The target is a 4'-phosphopantetheinyl transferase domain-containing protein from Chitinophaga.

Target sequence: MIGNDIVDLRLACQESNWQRRGYLGKIFTAAEQEMICGASEPSDMVWLLWSCKEAAYKIVNRVTNVRVYNPVKFDCTLLHQQGHSVTGKIFHESKSYAFISNRQDSCIHTVAVAHEIFFDSLDIYTGSSWPIHLFEECALMKNQDGIPYIMNCYNDSPVPVSISHHGEYYGLVRKKAQL

Starting minibinder sequence: GLAAVEELRERFRGLLGSDDEAEVIRVMKEALREVLESLGDGDDDGDDSDWRFLFRDAYYLLLMDDNDDDIEVDAQFRQQFLAFLDLVVARLAQ

Co-folded model of the target and the binder:
């Protein structure tokens, strides 16, 4: 019930031209397009909203196995902004997901959860190197569908994890181990 | 498979400078369908970031929306799509 998406902002601007005719209308709602056009840094708003949609889609895909993904159907609302942190909601098919997004150096890392109370139970890593220290007493595994999970060395209780990599940056979110 | 993606890559390479945008879009869509059939869809972790945004733009702008004829397929987009196909071919050749 967790998803994340990390965006290397320098690489994203090289890889994608969001100003291309047709782009905004296919990806973003009218309200989201107004947020982009009104932002002091429109490009940063594009990647923030895109990362919200991708993070929420990871939750939807894992629960429903639905491959059909239409970004405009994920309706993002920004509720609070404090410093480099943004929180809000993502609405899709009568469900809402909570997100927190942080800007660090030249990346945006967005984490989505099925309910905001779940944030307290997460370990969130954002960085430019693989967080090997998080695997000192556990192993990273994949199931038959390629979905990652963590196996604790001391028991066979799988722990959900979401991983994202873009350019120089890694994002990783996992549930905290229960004591 | 690999041979089909390689053939579509070479057809697309021949269209990089084409003024026939409908043909360019049609070959891009055909290549995307072949990539999906060849790679499958298990990519929740460790996505190869070198091609994720390129695939996302091509996939969501061209394949998932029935009104894709309004999208601009400029020279930058075509070069980026060719780079994506090169990465897919490399992945399939492993």
């Amino acid at each position: 019930m967790i998803g994340n998406d990390i965006v290397d902002l320098r690489l994203a601007c090289q890889e994608s031209n969001w100003q291309r005719r047709g782009y905004l209308g296919k990806i973003f709602t009218a309200a989201e397009q107004e947020m982009i056009c009104g932002a002091s840094e429109p490009s940063d708003m594009v990647w923030l909203l895109w990362s919200c949609k991708e993070a929420a889609y990871k939750i939807v895909n894992r629960v429903t196995n639905v491959r059909v993904y239409n970004p405009v159907k994920f309706d993002c609302t920004l509720l609070h902004q404090q410093g480099h942190s943004v929180t809000g909601k993502i609405f899709h098919e009568s469900k809402s997901y909570a997100f927190i997004s942080n800007r660090q150096d030249s990346c945006i890392h967005t984490v989505a959860v099925a309910h905001e109370i779940f944030f307290d139970s997460l370990d969130i890593y954002t960085g430019s190197s693989w967080p090997i220290h998080l695997f000192e007493e556990c192993a990273l595994m994949k199931n038959q569908d390629g979905i990652p999970y963590i196996m604790n060395c001391y028991n066979d209780s799988p722990v959900p994890v979401s991983i994202s990599h873009h350019g120089e940056y890694y994002g990783l979110v996992r549930k905290k181990a229960q004591l | 498979g690999l041979a089909a993606v390689e053939e579509l890559r070479e057809r697309f390479r021949g269209l990089l400078g084409s003024d026939d945008e409908a043909e360019v879009i049609r070959v891009m869509k055909e290549a995307l369908r072949e990539v999906l059939e060849s790679l499958g869809d298990g990519d929740d972790d460790g996505d190869d970031s070198d091609w994720r945004f390129l695939f996302r733009d091509a996939y969501y702008l061209l394949l998932m929306d029935d009104n894709d004829d309004d999208i601009e397929v400029d020279a930058q987009f075509r070069q980026q799509f060719l780079a994506f196909l090169d990465l897919v071919v490399a992945r399939l050749a492993q």

All structures and effects on binding described here are computed, not measured.

## Step 1: D47P

The binder's loop residue D47, which only grazes target H165, becomes proline. The variant scores far above the starting design and becomes the parent. P47 packs against target W130, and its backbone hydrogen-bonds to H165. The pose also shifts, giving binder R52 a salt bridge to target E54. The gain may come from shedding a charge or from this repositioning, rather than from the proline ring itself.

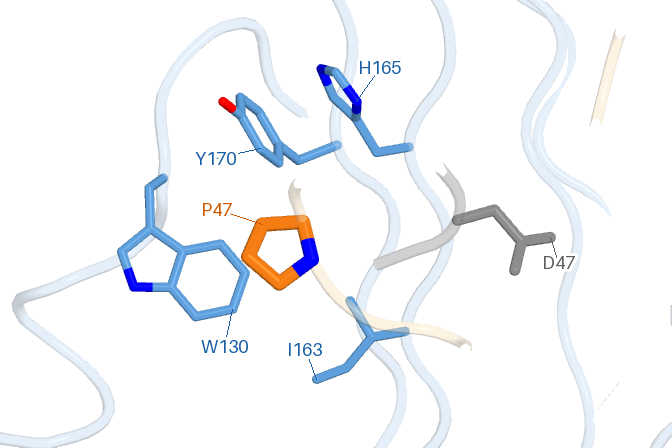
D47P near target W130, H165 and Y170, with the old binder laid onto the new pose, the old side chain gray, the new one orange and target residues blue. In every panel, a dashed line is a polar contact in that particular model; the text follows the consensus of the predictions, so the two can differ.

## Step 2: D57Q and A83R

In helix 3, binder D57 hydrogen-bonds to target S16 and Y23 and pairs with R20, while binder A83, in helix 4, has no stable contact. With both changes, the design scores above the parent and replaces it. In a shifted pose, Q57 keeps the hydrogen bonds and rests against target Y23 and W50, and R83 forms a salt bridge with target E15. A neutral amide plausibly suits these aromatic neighbors better than a carboxylate, but neither change can be credited alone.

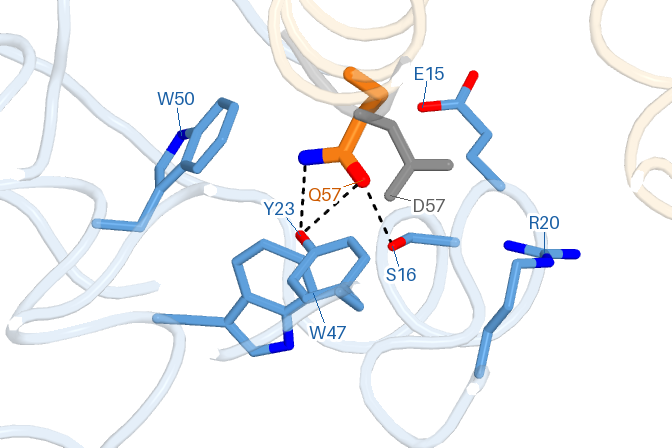
D57Q among target S16, R20, Y23 and W50.

## Step 3: I71T

Threonine replaces binder I71, a loop residue lying against target G22 and K26. The result is level with the parent, which stays. T71 hydrogen-bonds to target K26, so a polar contact may make up for the lost packing.

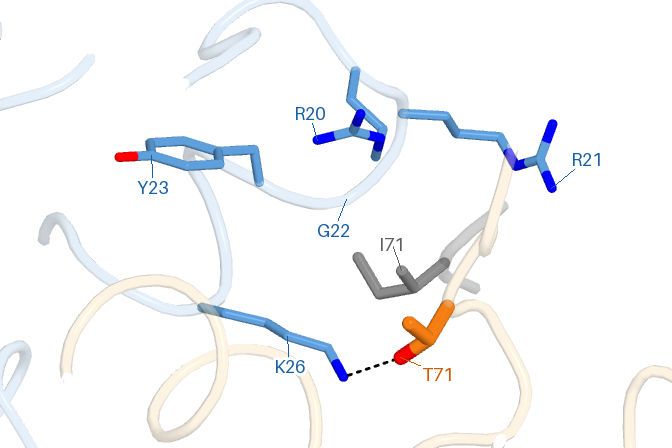
I71T beside target R21, G22 and K26.

## Step 4: L54H and Q76S

Binder L54, in helix 3, leans on target E15. Binder Q76, in helix 4, hydrogen-bonds to target R20 and the Q14 backbone. This pair of changes scores below the parent and is dropped. H54 keeps the E15 contact and adds a hydrogen bond, but S76 hardly reaches R20. Serine may be too short, although the histidine could also be responsible.

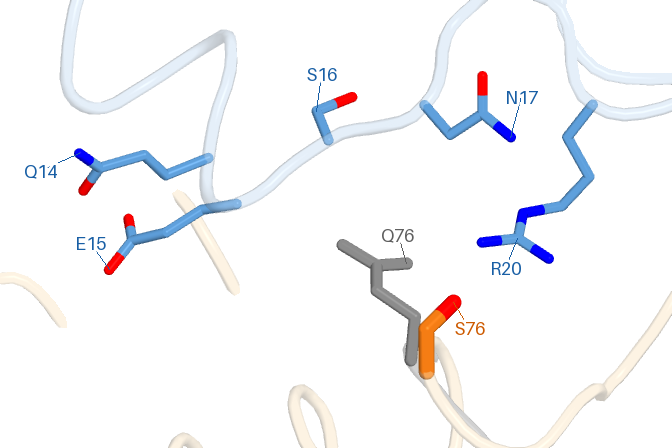
Q76S with target Q14, N17 and R20.

## Step 5: Q57M

Methionine takes the place of binder Q57, whose amide hydrogen-bonds to target S16 and Y23. The design scores far below the parent and is discarded. M57 still packs against target Y23 and W50, but the hydrogen bonds vanish, as do those of binder Q76. Since the two side chains are similar in size, the missing polar group is the likely cause.

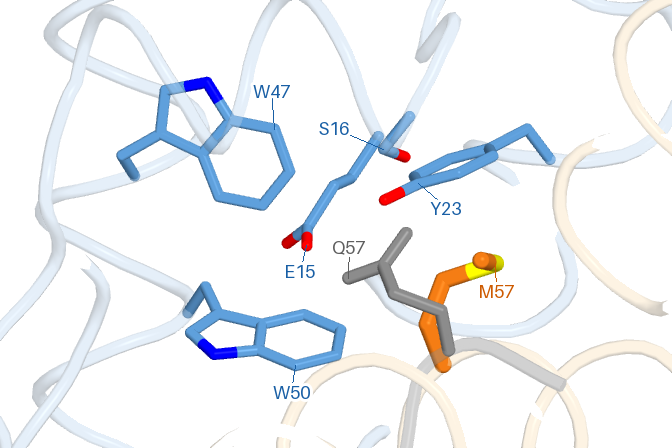
Q57M amid target S16, Y23, W47 and W50.

## Step 6: M64P and Q76E

The binder's loop residue M64 covers target Y69, N70 and P71, while its Q76 bonds to target Q14 and R20. Together the changes score about even with the parent and are not kept. P64 retains only N70, and E76 forms a salt bridge with R20. Binder R83 loses its bridge to target E15, and gains and losses may cancel.

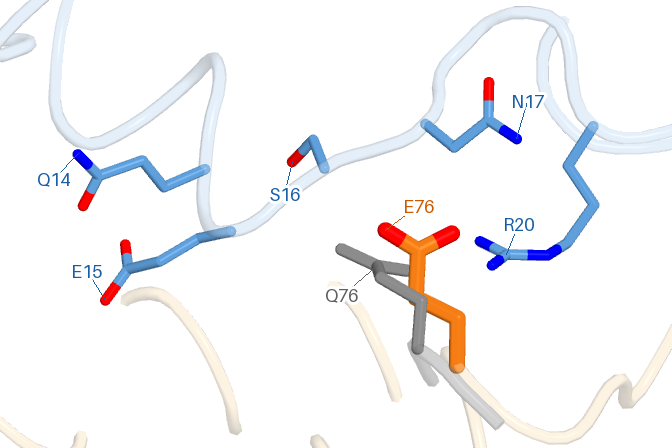
Q76E near target Q14, E15 and R20.

## Step 7: L36Y

Binder L36, in helix 2, has no lasting contact with the target. A tyrosine here scores on a par with the parent, so leucine remains. Y36 reaches target R67, but this added contact apparently contributes little.

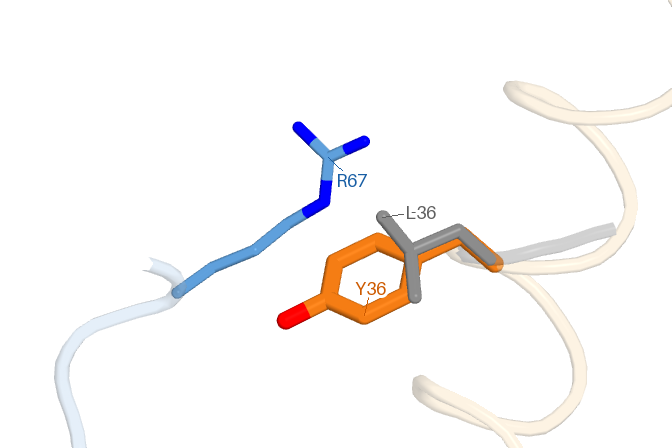
L36Y next to target R67.

## Step 8: L36W

The same unengaged binder leucine now becomes tryptophan. The score hardly moves, and the parent stands. W36 lies against target R67 and Y69. As with tyrosine, touching more of this surface does not by itself improve predicted binding.

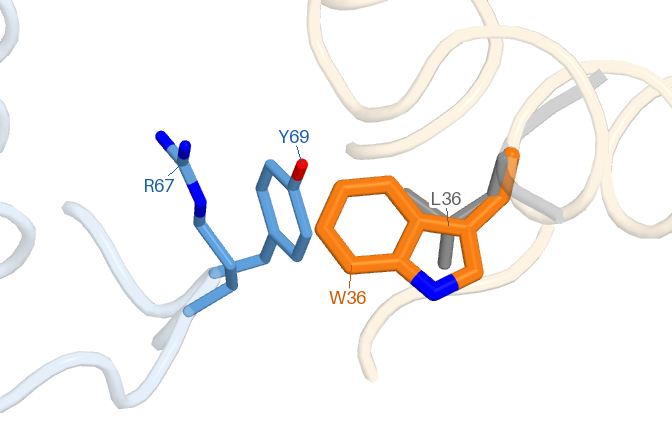
L36W with target R67 and Y69.

## Step 9: M64L and Q76E

Leucine replaces binder M64, which sits on target Y69, N70 and P71, and glutamate replaces binder Q76, the partner of target Q14 and R20. The variant roughly ties with the parent and is set aside. L64 preserves the packing, as expected of a similar hydrophobic residue. E76 only brushes target N17 and R20 this time, so its earlier salt bridge looks unreliable.

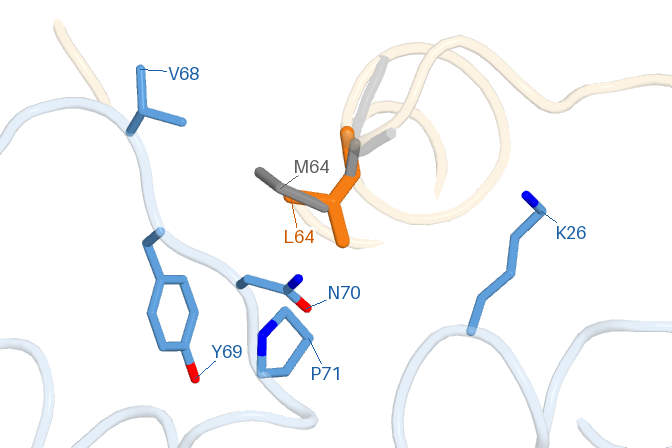
M64L beside target Y69, N70 and P71.

## Step 10: P47Q and Q80Y

Binder P47 contacts target W130 and H165, and binder Q80, in helix 4, rests on target E15. Changing both scores neither above nor below the parent, which is retained. Q47 has no persistent contact, while Y80 spreads across target Q14, E15 and S16 and hydrogen-bonds to the S16 backbone. Either tyrosine compensates for the lost proline, or the benefit in step 1 comes mostly from removing aspartate.

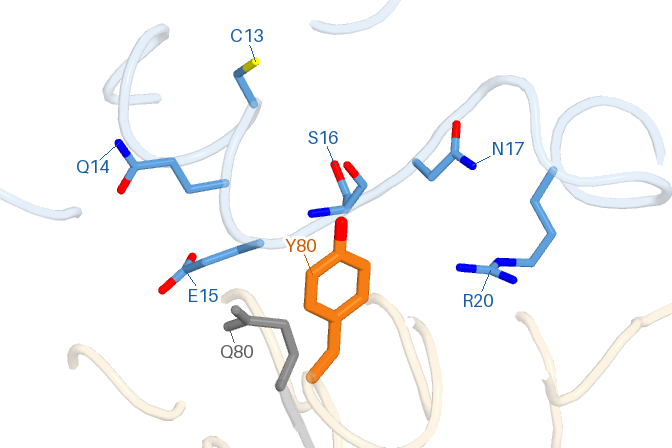
Q80Y along target Q14, E15 and S16.

## Step 11: D44Y

From a binder loop, D44 forms a salt bridge with target R62, touches P148 and bonds through its backbone to K142. Tyrosine scores much like the parent and is not adopted. Y44 merely skims K142, which suggests that the aspartate's contacts are dispensable or are offset by new packing elsewhere.

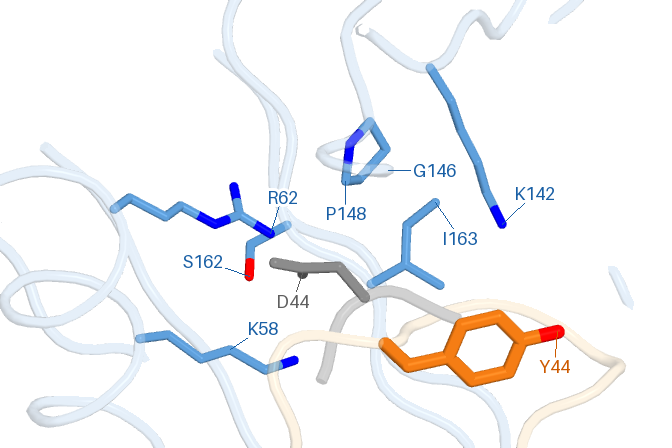
D44Y near target R62, K142 and P148.

## Step 12: L61Y

Binder L61, in helix 3, touches only target Y23. With tyrosine in its place, the design scores above the parent and is carried forward. Y61 packs against target R20, G22, Y23 and K26 and hydrogen-bonds to the R21 backbone, while binder I71 gives up G22 and K26. A broad ring with a polar tip probably fits this target loop more fully than leucine can.

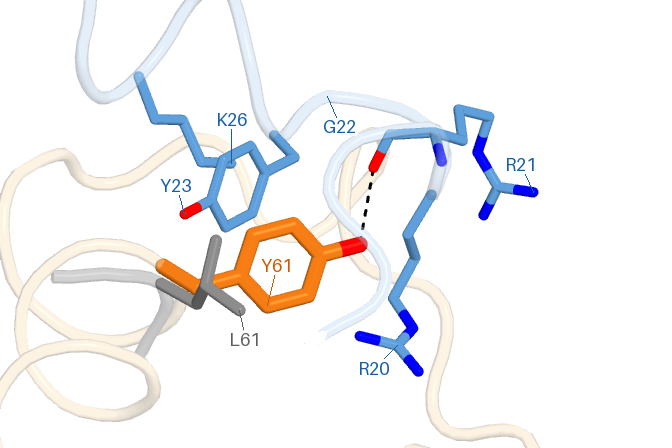
L61Y with target R20, R21, G22, Y23 and K26.

## Step 13: Q57I and I71D

In the new parent, binder Q57 bonds to target S16 and Y23 and nestles against W47 and W50, while the backbone of binder I71 bonds to target R21. The double change scores far below the parent and is rejected. I57 packs against S16 and W50 without hydrogen bonds, and D71 adds a salt bridge to target K26. Step 5 makes the lost amide the likelier cause, though the changes are not separated here.

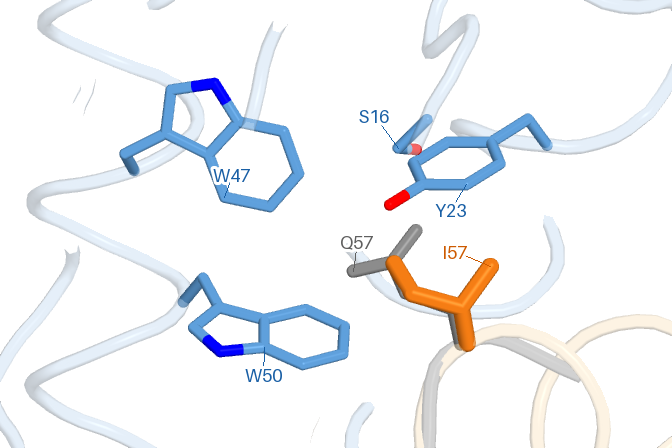
Q57I among target S16, Y23, W47 and W50.

## Step 14: D43M

The binder's loop residue D43 lies on target Y57 and K58, close to the like charge of target E54. Methionine leaves the score about where it is, and the parent is unchanged. M43 keeps the packing without the charge, so that repulsion seems to cost little.

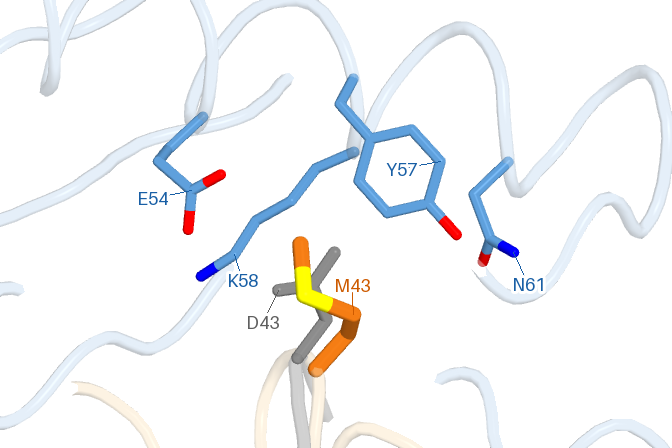
D43M beside target E54, Y57 and K58.

## Step 15: L36E and G46D

Binder L36 now touches target R67 and V68, and binder G46, in a loop, just reaches target I163 and H165. The acidic pair scores level with the parent and goes no further. E36 forms a salt bridge with R67, while D46 only grazes target K142. The new charge pair may do little more than repay the cost of displacing water.

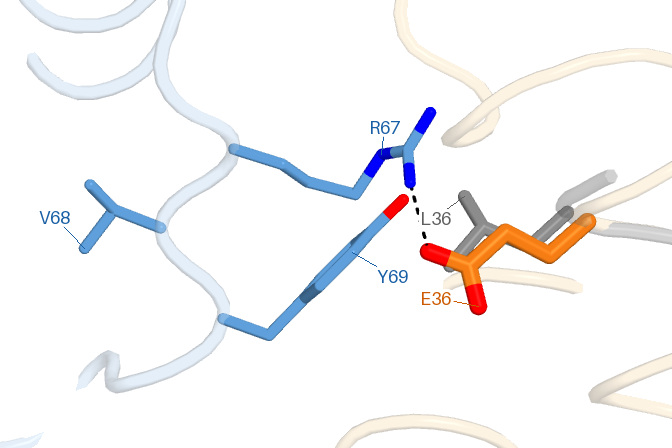
L36E near target R67, V68 and Y69.

## Step 16: Q57F

Phenylalanine replaces binder Q57, which bonds to target S16 and Y23 beside W47 and W50. The score falls far below that of the parent, and glutamine stays. F57 presses against S16 and Y23 but loses the hydrogen bonds and the tryptophan contacts. Despite its aromatic lining, this site appears to need a polar partner.

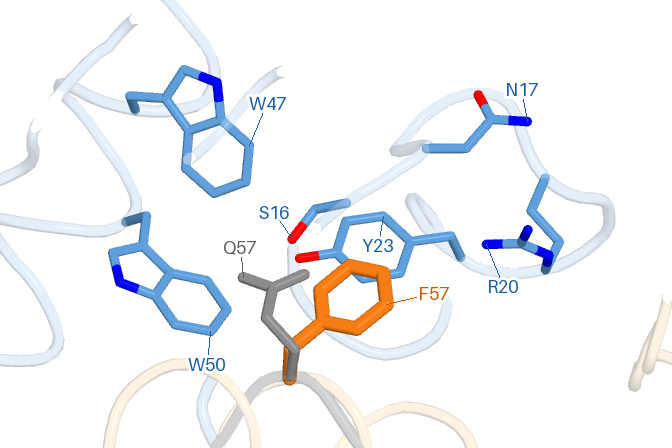
Q57F amid target S16, Y23, W47 and W50.

## What the predictions favor

The best design is that of step 12, which carries D47P, D57Q, L61Y and A83R and scores far above the start.

Final sequence: GLAAVEELRERFRGLLGSDDEAEVIRVMKEALREVLESLGDGDDDGPDSDWRFLFRQAYYYLLMDDNDDDIEVDAQFRQQFLRFLDLVVARLAQ

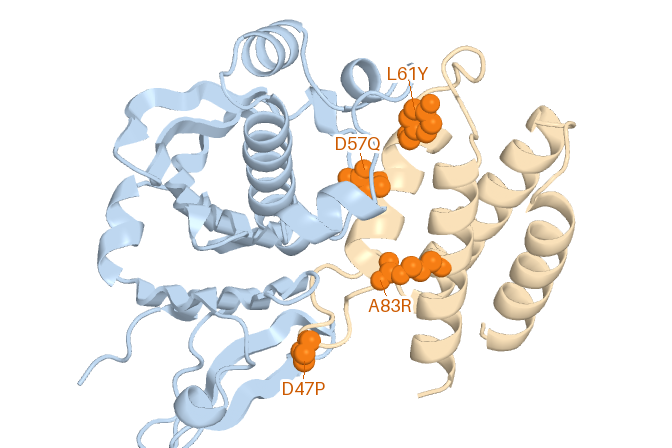
The final complex, with the target pale blue, the binder pale orange and side chains that differ from the start as orange spheres.

Helix 3 of the binder carries the core of the modelled interface. At position 57, the predictions favor glutamine, which hydrogen-bonds to target S16 and Y23 while packing among aromatic rings. At 61, they favor tyrosine over leucine against the target's R20 to K26 stretch. On the same helix, R52 and R56 pair with target E54, and F53 and Y60 pack against target W50. This suggests basic and aromatic residues respectively, though no step tests these positions.

In helix 4, binder Q76 and R83 offer long polar side chains to target R20 and E15, but their individual value is uncertain. At binder position 47, proline is strongly preferred to aspartate, although glutamine is tolerated alongside Q80Y. Binder positions 36, 43, 44 and 64 accept substitutions without gain, as does 71 with threonine, so an extra contact there is not enough reason for a change.

Above all, the predictions argue against a hydrophobic residue at binder position 57, since every such variant scores far below its parent. They also disfavor combining L54H with Q76S.